# Mutating a nanobody against an FMN reductase-like protein

The target is an NADPH-dependent FMN reductase-like domain-containing protein from Erysipelotrichales. The site our nanobody addresses is built from two helices, one near each end of the sequence shown, and the loop leading into the later helix.

Target sequence: MKILIIIGSPKKHSFNYLFSQYAYQYLKKYCEVSYLDYHDLPYISSDNQYDFIETVERIKKEIEQADGLWIFASEYNLSYCAQLKNLLDWLSVPIQDHDFDQGTFIKGKKVTITSVAGTTGGRFVLTKLYELLNFIGMDLMKDDSTGVALLKEDFKEDIPHFTVEDFNHLYRQCDSFICYIKGSL

Starting nanobody: ELQLVESGGGLVQAGGSLTVSCAASGFTFSDYEMGWSRQAPGKERELVAGIDSFGITAYADTVKGRFTISRDNAKNTLYLQMNSLKPEDTAMYYCARSDEEEIFLLEAYDYWGQGTQVTVSG

Predicted starting complex, target first:
């Protein structure tokens, strides 16, 4: 079993990356876990979406080899960041050029989502991802999605103050997602 | 031999402050997640605060904003500063070490001391 962590934040050492490391430490006892590097992904357009691009092909291969994806997303303007949207747009391009009836590369891929955010606790980005991931045909595990609410001071100081309950929820999500992946295998 | 020795407990008035400390020996203190748990009479033990080897902290909702966990790796000492104490904070407070890496999970704490009593009156 292989889980691929995707950080939906442009900041190199975001709180979502930091929080994901605790999921990584928990999960590595049960399965193979790795991070997707997509910083070099070009912006998609109708001009290039069917071009051969080495970065795109590498990313597709890494995702294909994963049994499940775990997205940790920052909340930007009540939504996901531009970089994460661009990744998901590349992954949702139809398998055959202009043949939308054949489905997409990402169809049926198992996914779970988490957000570390301000006072909203990521409620809005998680809702937006829920809608988008379902629309592009991913197999989203709805239950146990973790949302963490931090204070403005945490972001100003660049030091997160999590609660024990945040970690308890994250580890329930780890257990649930492992079972979700195994239940379809 | 691994030892965790708590001290600094006592009787304090509601709204008061108290610092408890834990002297650690027999292991490389700086490498481990450390925490404070507490157990009130007739209640289950609960994780109050944790601090990992990177200095990231976690707090129970019931104490967040009032309690501060810290560590001094040079002195092998763990601290819990307790402010704005309430009668419901009355408990035996235990220093604990996790064998699990950076997890903040009560079940991962395999080593703890004999505890120090904190009693909040009023």
């Amino acid at each position: 079993m292989k889980i691929l962590i995707i950080i939906g934040s442009p900041k190199k050492h975001s709180f979502n990356y930091l929080f994901s490391q605790y999921a990584y430490q928990y999960l590595k006892k049960y399965c193979e876990v790795s991070y997707l590097d997509y910083h070099d992904l070009p912006y998609i357009s109708s001009d290039n979406q069917y071009d051969f691009i080495e970065t795109v092909e590498r990313i597709k291969k890494e995702i294909e080899q994963a049994d499940g994806l775990w997205i940790f997303a920052s909340e930007y303007n009540l939504s996901y960041c531009a970089q994460l949207k661009n990744l998901l747009d590349w992954l949702s391009v139809p398998i055959q050029d202009h043949d939308f009836d054949q489905g997409t590369f990402i169809k049926g891929k198992k996914v779970t989502i988490t957000s570390v955010a301000g006072t909203t606790g990521g409620r809005f980005v998680l809702t937006k991802l829920y809608e988008l991931l379902n629309f592009i045909g991913m197999d989203l595990m709805k239950d146990d999605s973790t949302g963490v609410a931090l204070l403005k001071e945490d972001f100003k100081e660049d030091i997160p103050h999590f609660t024990v309950e945040d970690f308890n929820h994250l580890y329930r999500q780890c257990d649930s997602f492992i079972c979700y992946i195994k239940g379809s295998l | 031999e691994l030892q965790l020795v708590e001290s600094g407990g006592g009787l304090v008035q509601a709204g008061g402050s108290l610092t408890v400390s834990c002297a650690a020996s027999g292991f490389t203190f700086s490498d481990y997640e450390m925490g404070w748990s507490r157990q009130a009479p007739g209640k289950e033990r609960e994780l109050v605060a944790g601090i990992d080897s990177f200095g990231i902290t976690a707090y129970a909702d019931t104490v967040k904003g009032r309690f501060t966990i810290s560590r001094d790796n040079a002195k092998n000492t763990l601290y819990l500063q307790m402010n704005s104490l309430k009668p419901e904070d009355t408990a035996m407070y235990y220093c604990a070490r996790s064998d699990e890496e950076e997890i903040f999970l009560l079940e991962a704490y395999d080593y703890w001391g004999q505890g120090t009593q904190v009693t909040v009156s009023g």

Residues are numbered sequentially along each chain, without an antibody numbering scheme. On the target, the earlier helix presents Tyr22, Tyr26 and Lys29, the loop contributes Pro160 through Thr163, and the later helix carries Val164, Phe167 and Tyr171. The nanobody meets this aromatic-rich surface with its CDR2 and CDR3 loops and some framework residues.

All structures and binding effects here are model predictions, not experimental measurements. Each candidate is made from, and compared with, the best design so far, called the parent.

## Glu102Phe

What happens when an acidic CDR3 residue turns aromatic? Glu102Phe gives a poorer predicted binder, and the starting design remains the parent. The glutamate only grazes the target's Tyr22 and Tyr171, and the phenylalanine candidate cannot be placed reliably on the target. Such faint contacts do not explain the loss.

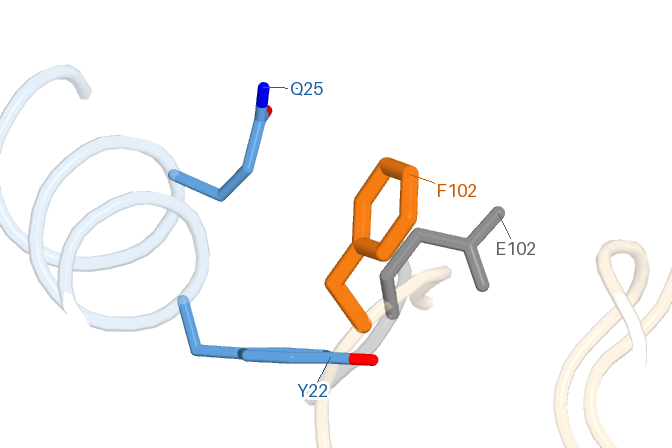
Glu102Phe, with the old side chain in gray, the new one in orange, and target residues Tyr22 and Gln25 in blue. Throughout, dashed lines are the polar contacts of just the one model drawn; the text counts only contacts that most of the models share.

## Phe104Ile

Can isoleucine stand in for a phenylalanine in CDR3? Phe104Ile brings a large predicted loss and is dropped. In the parent, the ring lies against the target's Tyr22 and Phe167, bridging the two helices. With isoleucine, no dependable binding geometry emerges. The side chain is still hydrophobic, so the missing ingredient is probably the ring's reach and flat face.

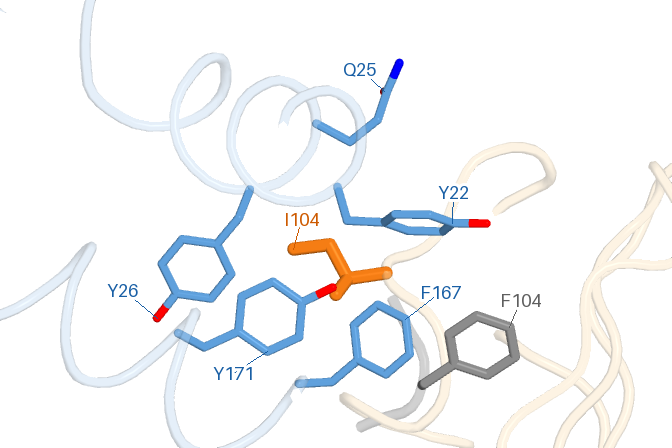
Phe104Ile, overlaid on the parent's pose, with target residues Tyr22, Gln25, Tyr26, Phe167 and Tyr171.

## Leu105Trp

How does tryptophan fare at the next CDR3 position? Leu105Trp underperforms badly in silico, so the parent stays. Leucine rests against the target's Tyr171, whereas the tryptophan candidate has no convincing placement. A broad, rigid ring system may be unable to reproduce the fit of a compact, branched side chain.

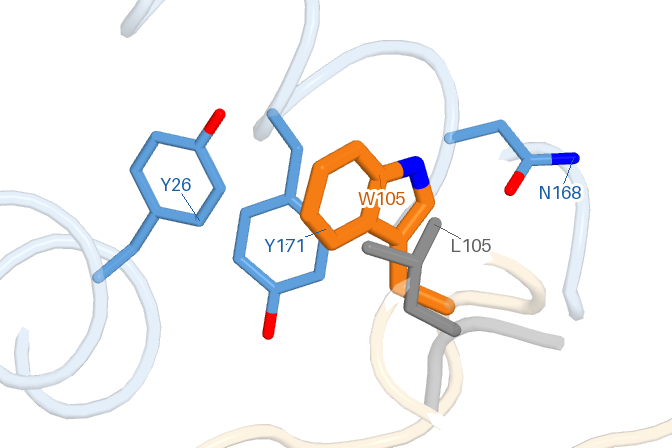
Leu105Trp beside target residues Tyr26, Asn168 and Tyr171.

## Ala58Glu

What does a glutamate do in place of this CDR2 alanine? Ala58Glu is predicted to be strongly deleterious and is not kept. Alanine's methyl group tucks against the target's Val164 and Phe167, and after the mutation the complex becomes uncertain. Glutamate adds both length and charge, either of which could be costly in a close, nonpolar contact.

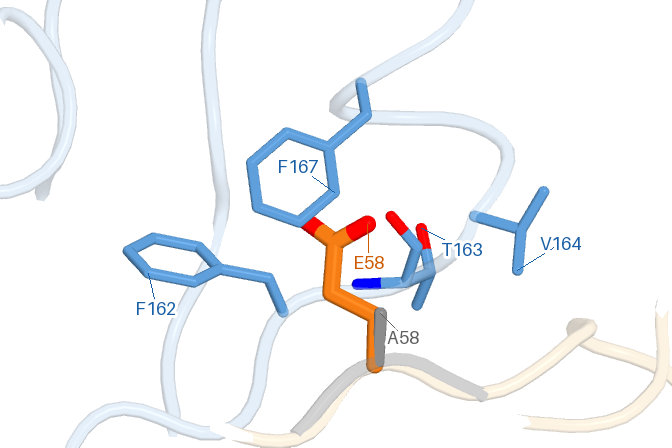
Ala58Glu, superimposed on the parent's pose, with target residues Phe162, Thr163, Val164 and Phe167.

## Phe104Val

Does valine suit CDR3 position 104? With Phe104Val the modelled interaction gets much weaker, and phenylalanine stays. The ring that spans the target's Tyr22 and Phe167 is gone, and no clear arrangement takes over. Valine is shorter than isoleucine, so it plausibly leaves even more of that space unfilled.

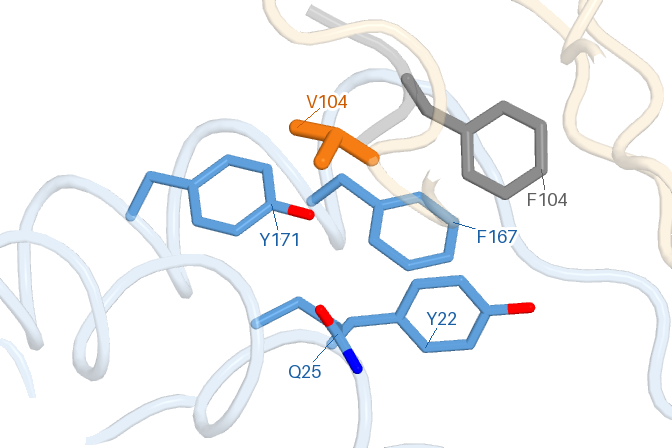
Phe104Val, placed in the parent's pose, among target residues Tyr22, Gln25, Phe167 and Tyr171.

## Leu105Phe

What about a ring smaller than tryptophan's at CDR3 position 105? Leu105Phe makes a far poorer predicted binder and is set aside. Leucine's contact with the target's Tyr171 gives way to a poorly defined complex. Aromatic rings can pair well, but they need suitable spacing and angles, which this position may not offer.

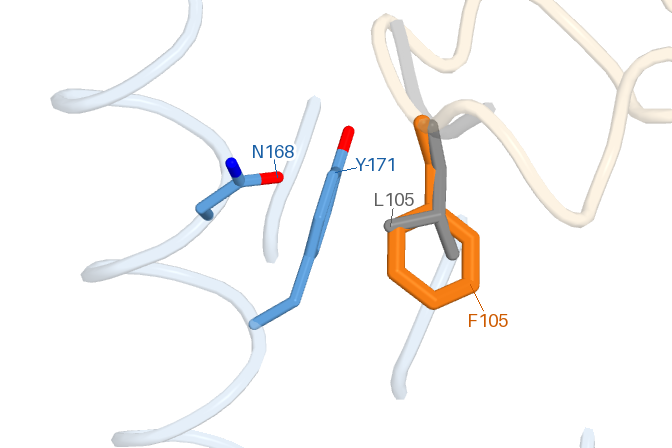
Leu105Phe next to target residues Asn168 and Tyr171.

## Ala58Leu

Would CDR2 position 58 benefit from a larger nonpolar side chain? Ala58Leu produces a large predicted loss, leaving the parent unchanged. Alanine sits against the target's Val164 and Phe167, while the leucine candidate finds no reliable seat. Leucine is chemically well matched to those neighbors, which points to size as the likely problem.

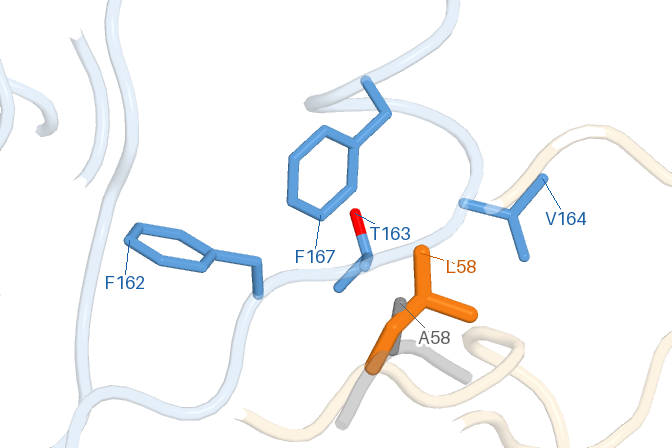
Ala58Leu with target residues Phe162, Thr163, Val164 and Phe167.

## Ala58Trp

How does an aromatic residue do at the same CDR2 position? The Ala58Trp candidate underperforms by a wide margin in silico and is discarded. Nothing well defined replaces the methyl group's contact with the target's Val164 and Phe167. Tryptophan could wedge the chains apart, straining the hydrogen bonding between the backbone of the nanobody's adjacent Tyr59 and that of the target.

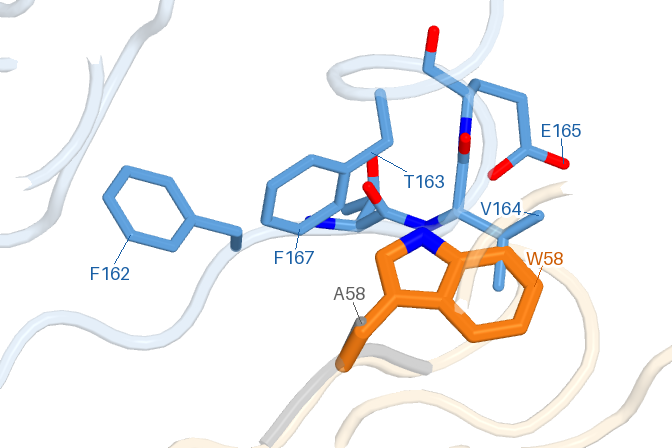
Ala58Trp, mapped onto the parent's pose, with target residues Phe162, Thr163, Val164, Glu165 and Phe167.

## Phe29Ile

What follows from trading a CDR1 phenylalanine for isoleucine? Phe29Ile is predicted to be beneficial, and this candidate becomes the parent. Neither side chain keeps a consistent contact with the target, so direct contacts do not account for the gain. An indirect effect on how the nanobody's loops sit is possible. In the new parent, Leu105 rests on the target's Tyr26 as well as Tyr171, and Glu102 lies against the target's Tyr22.

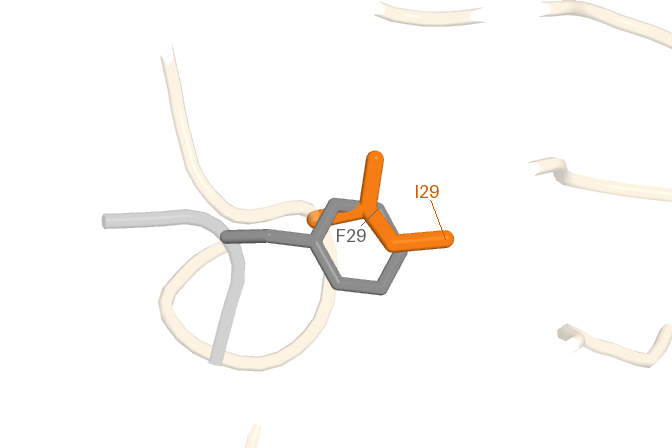
Phe29Ile, with no target residue near enough to be drawn.

## Leu105Tyr

With Ile29 in place, how does tyrosine do at CDR3 position 105? Leu105Tyr makes the modelled interaction much weaker, so leucine is retained. The parent's side chain nestles against the target's Tyr26 and Tyr171, but the candidate's position on the target is unresolved. As with tryptophan and phenylalanine, a rigid ring seems a poor match for this space.

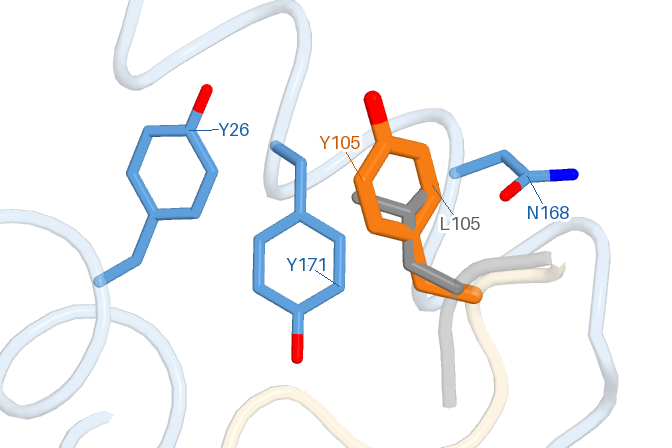
Leu105Tyr alongside target residues Tyr26, Asn168 and Tyr171.

## Asp52Ile

Can a hydrophobic residue replace this CDR2 aspartate? Asp52Ile yields a far poorer predicted binder and goes no further. Aspartate forms a hydrogen bond with the target's Tyr22, and with isoleucine the complex cannot be modelled with confidence. A hydrocarbon side chain cannot accept that bond, which may leave the tyrosine hydroxyl without a partner.

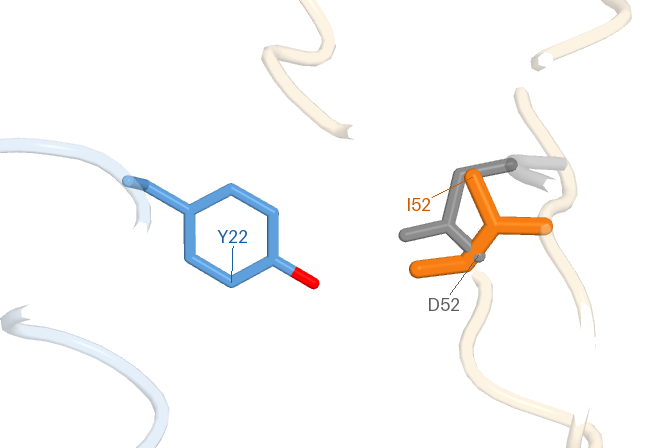
Asp52Ile and the target's Tyr22.

## Thr57Trp

What if a small polar CDR2 residue becomes tryptophan? The result of Thr57Trp is a large predicted loss, and threonine stays. Threonine only brushes the target's His161 and Phe162, whereas tryptophan settles against His161. That closer contact does not explain the outcome, and it shows that touching more of a target residue need not improve a design.

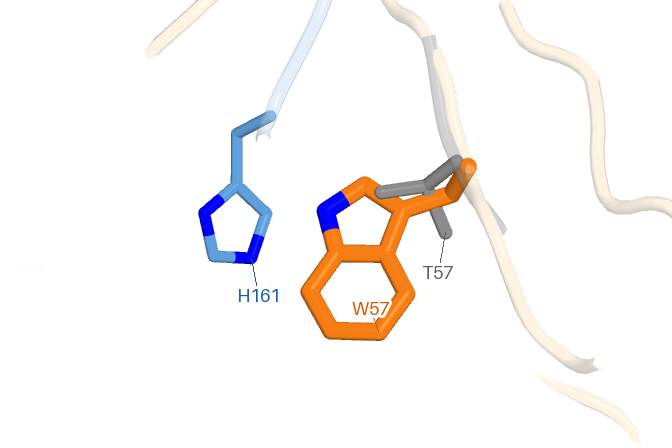
Thr57Trp beside the target's His161.

## Phe104Leu

Is leucine a workable substitute at CDR3 position 104? Phe104Leu is predicted to be highly deleterious and is not adopted. Phenylalanine's packing against the target's Tyr22 and Phe167 again gives way to an uncertain complex. Leucine branches farther from the backbone than isoleucine or valine, so the shared problem appears to be loss of the ring.

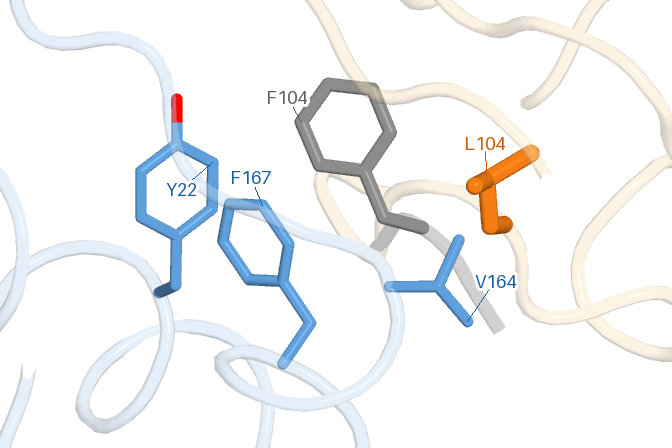
Phe104Leu with target residues Tyr22, Val164 and Phe167.

## Leu105Asp

How does a short, charged side chain behave at CDR3 position 105? Leu105Asp underperforms severely in silico, and the parent holds. Leucine offers a nonpolar surface to the target's Tyr26 and Tyr171, while the aspartate candidate has no trustworthy placement. Aspartate branches much as leucine does but is costly to remove from water, suggesting that this position needs hydrophobic character as well as shape.

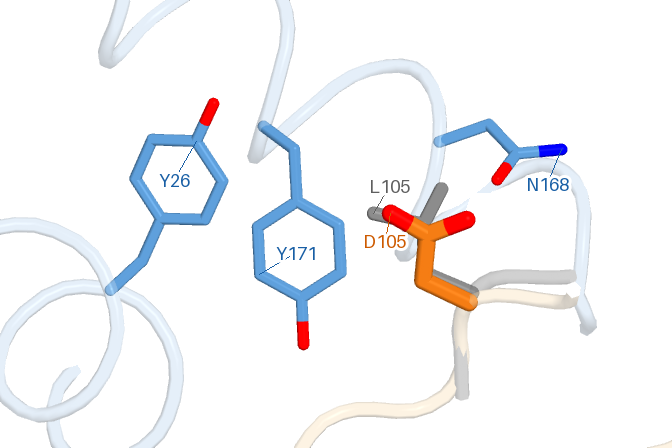
Leu105Asp near target residues Tyr26, Asn168 and Tyr171.

## Glu102Phe on the Phe29Ile parent

What does phenylalanine at CDR3 position 102 do in the current parent? Glu102Phe delivers a large predicted gain, and the candidate becomes the new parent. Where glutamate leans on the target's Tyr22, phenylalanine covers Gln21, Tyr22 and Gln25 along the helix. The nanobody's Glu100 also gains a hydrogen bond to the target's Gln25.

The broader packing and added hydrogen bond probably both help, since a ring can lie against the carbon-rich stems of glutamines as well as against tyrosine. Yet the same mutation is a predicted loss in the starting design. The two backgrounds differ only by Phe29Ile, so the benefit appears to depend on that change, for reasons the contacts leave open.

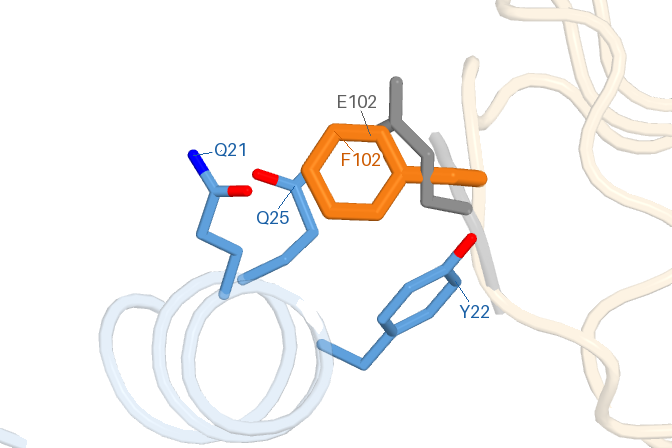
Glu102Phe with target residues Gln21, Tyr22 and Gln25.

## Ala58Ile

Does isoleucine suit CDR2 position 58 in this parent? With Ala58Ile the modelled interaction gets far weaker, so alanine is kept. Its methyl group sits against the target's Phe167, and the isoleucine candidate has no well-supported binding geometry. Crowding is the simplest reading, as it also fits glutamate, leucine and tryptophan.

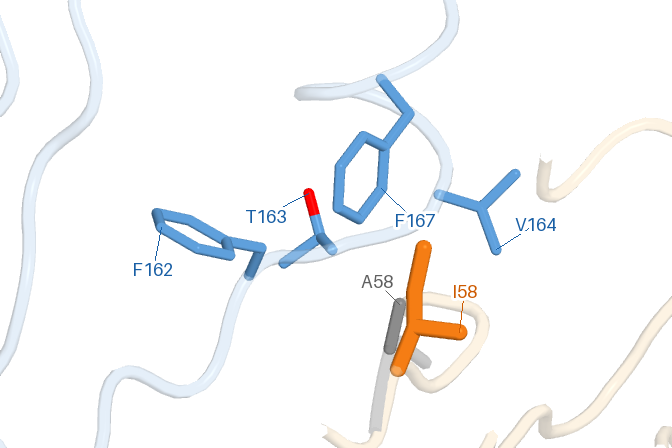
Ala58Ile among target residues Phe162, Thr163, Val164 and Phe167.

## Phe29Ile + Glu102Phe

The best design in the series carries Phe29Ile + Glu102Phe. It is a far better predicted binder than the starting nanobody, and its interface is modelled with confidence.

Final nanobody: ELQLVESGGGLVQAGGSLTVSCAASGFTISDYEMGWSRQAPGKERELVAGIDSFGITAYADTVKGRFTISRDNAKNTLYLQMNSLKPEDTAMYYCARSDEEFIFLLEAYDYWGQGTQVTVSG

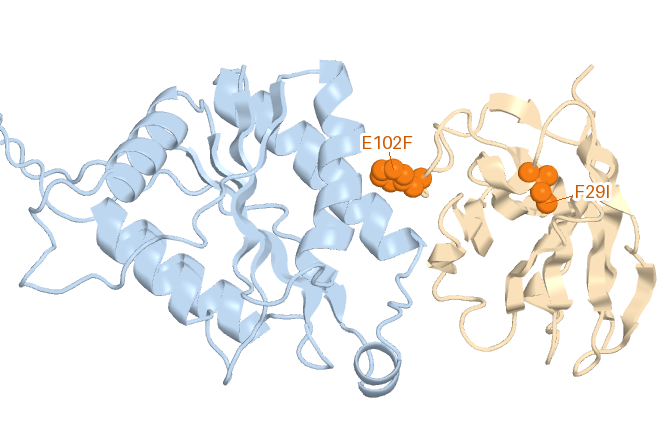
The whole final complex, with the target in pale blue, the nanobody in pale orange, and the side chains changed by Phe29Ile + Glu102Phe as orange spheres.

## What this target wants from a binder

The predictions favor a CDR3 that covers the target's helices with hydrophobic side chains of particular shapes. Position 104 prefers phenylalanine, bridging the target's Tyr22 and Phe167, and position 105 prefers leucine, against Tyr26 and Tyr171. Phenylalanine at 102 extends the packing to the target's Gln21 and Gln25, but is favored here only alongside isoleucine at nanobody position 29. A mutation's ranking in one parent may therefore not carry over to another.

In CDR2, the predictions favor a small alanine at 58, close against the target's Phe167, and an aspartate at 52 to hydrogen bond with Tyr22.

Other contacts support the final model, though no candidate tests them. The backbones of the nanobody's Tyr59, Asp61 and Ile103 hydrogen bond with the target's Val164, Glu165 and Tyr171, respectively. Its Lys64 reaches the backbone of the target's His161, and Glu100 forms a salt bridge with the target's Lys29. Nanobody residues Leu47 and Ile56 add nonpolar packing.

The changes to avoid, according to the predictions, are aliphatic replacements at 104, aromatic rings or aspartate at 105, extra bulk at 58, isoleucine at 52 and tryptophan at 57. Even on this aromatic-rich site, a hydrophobic side chain seems to help only where its shape fits.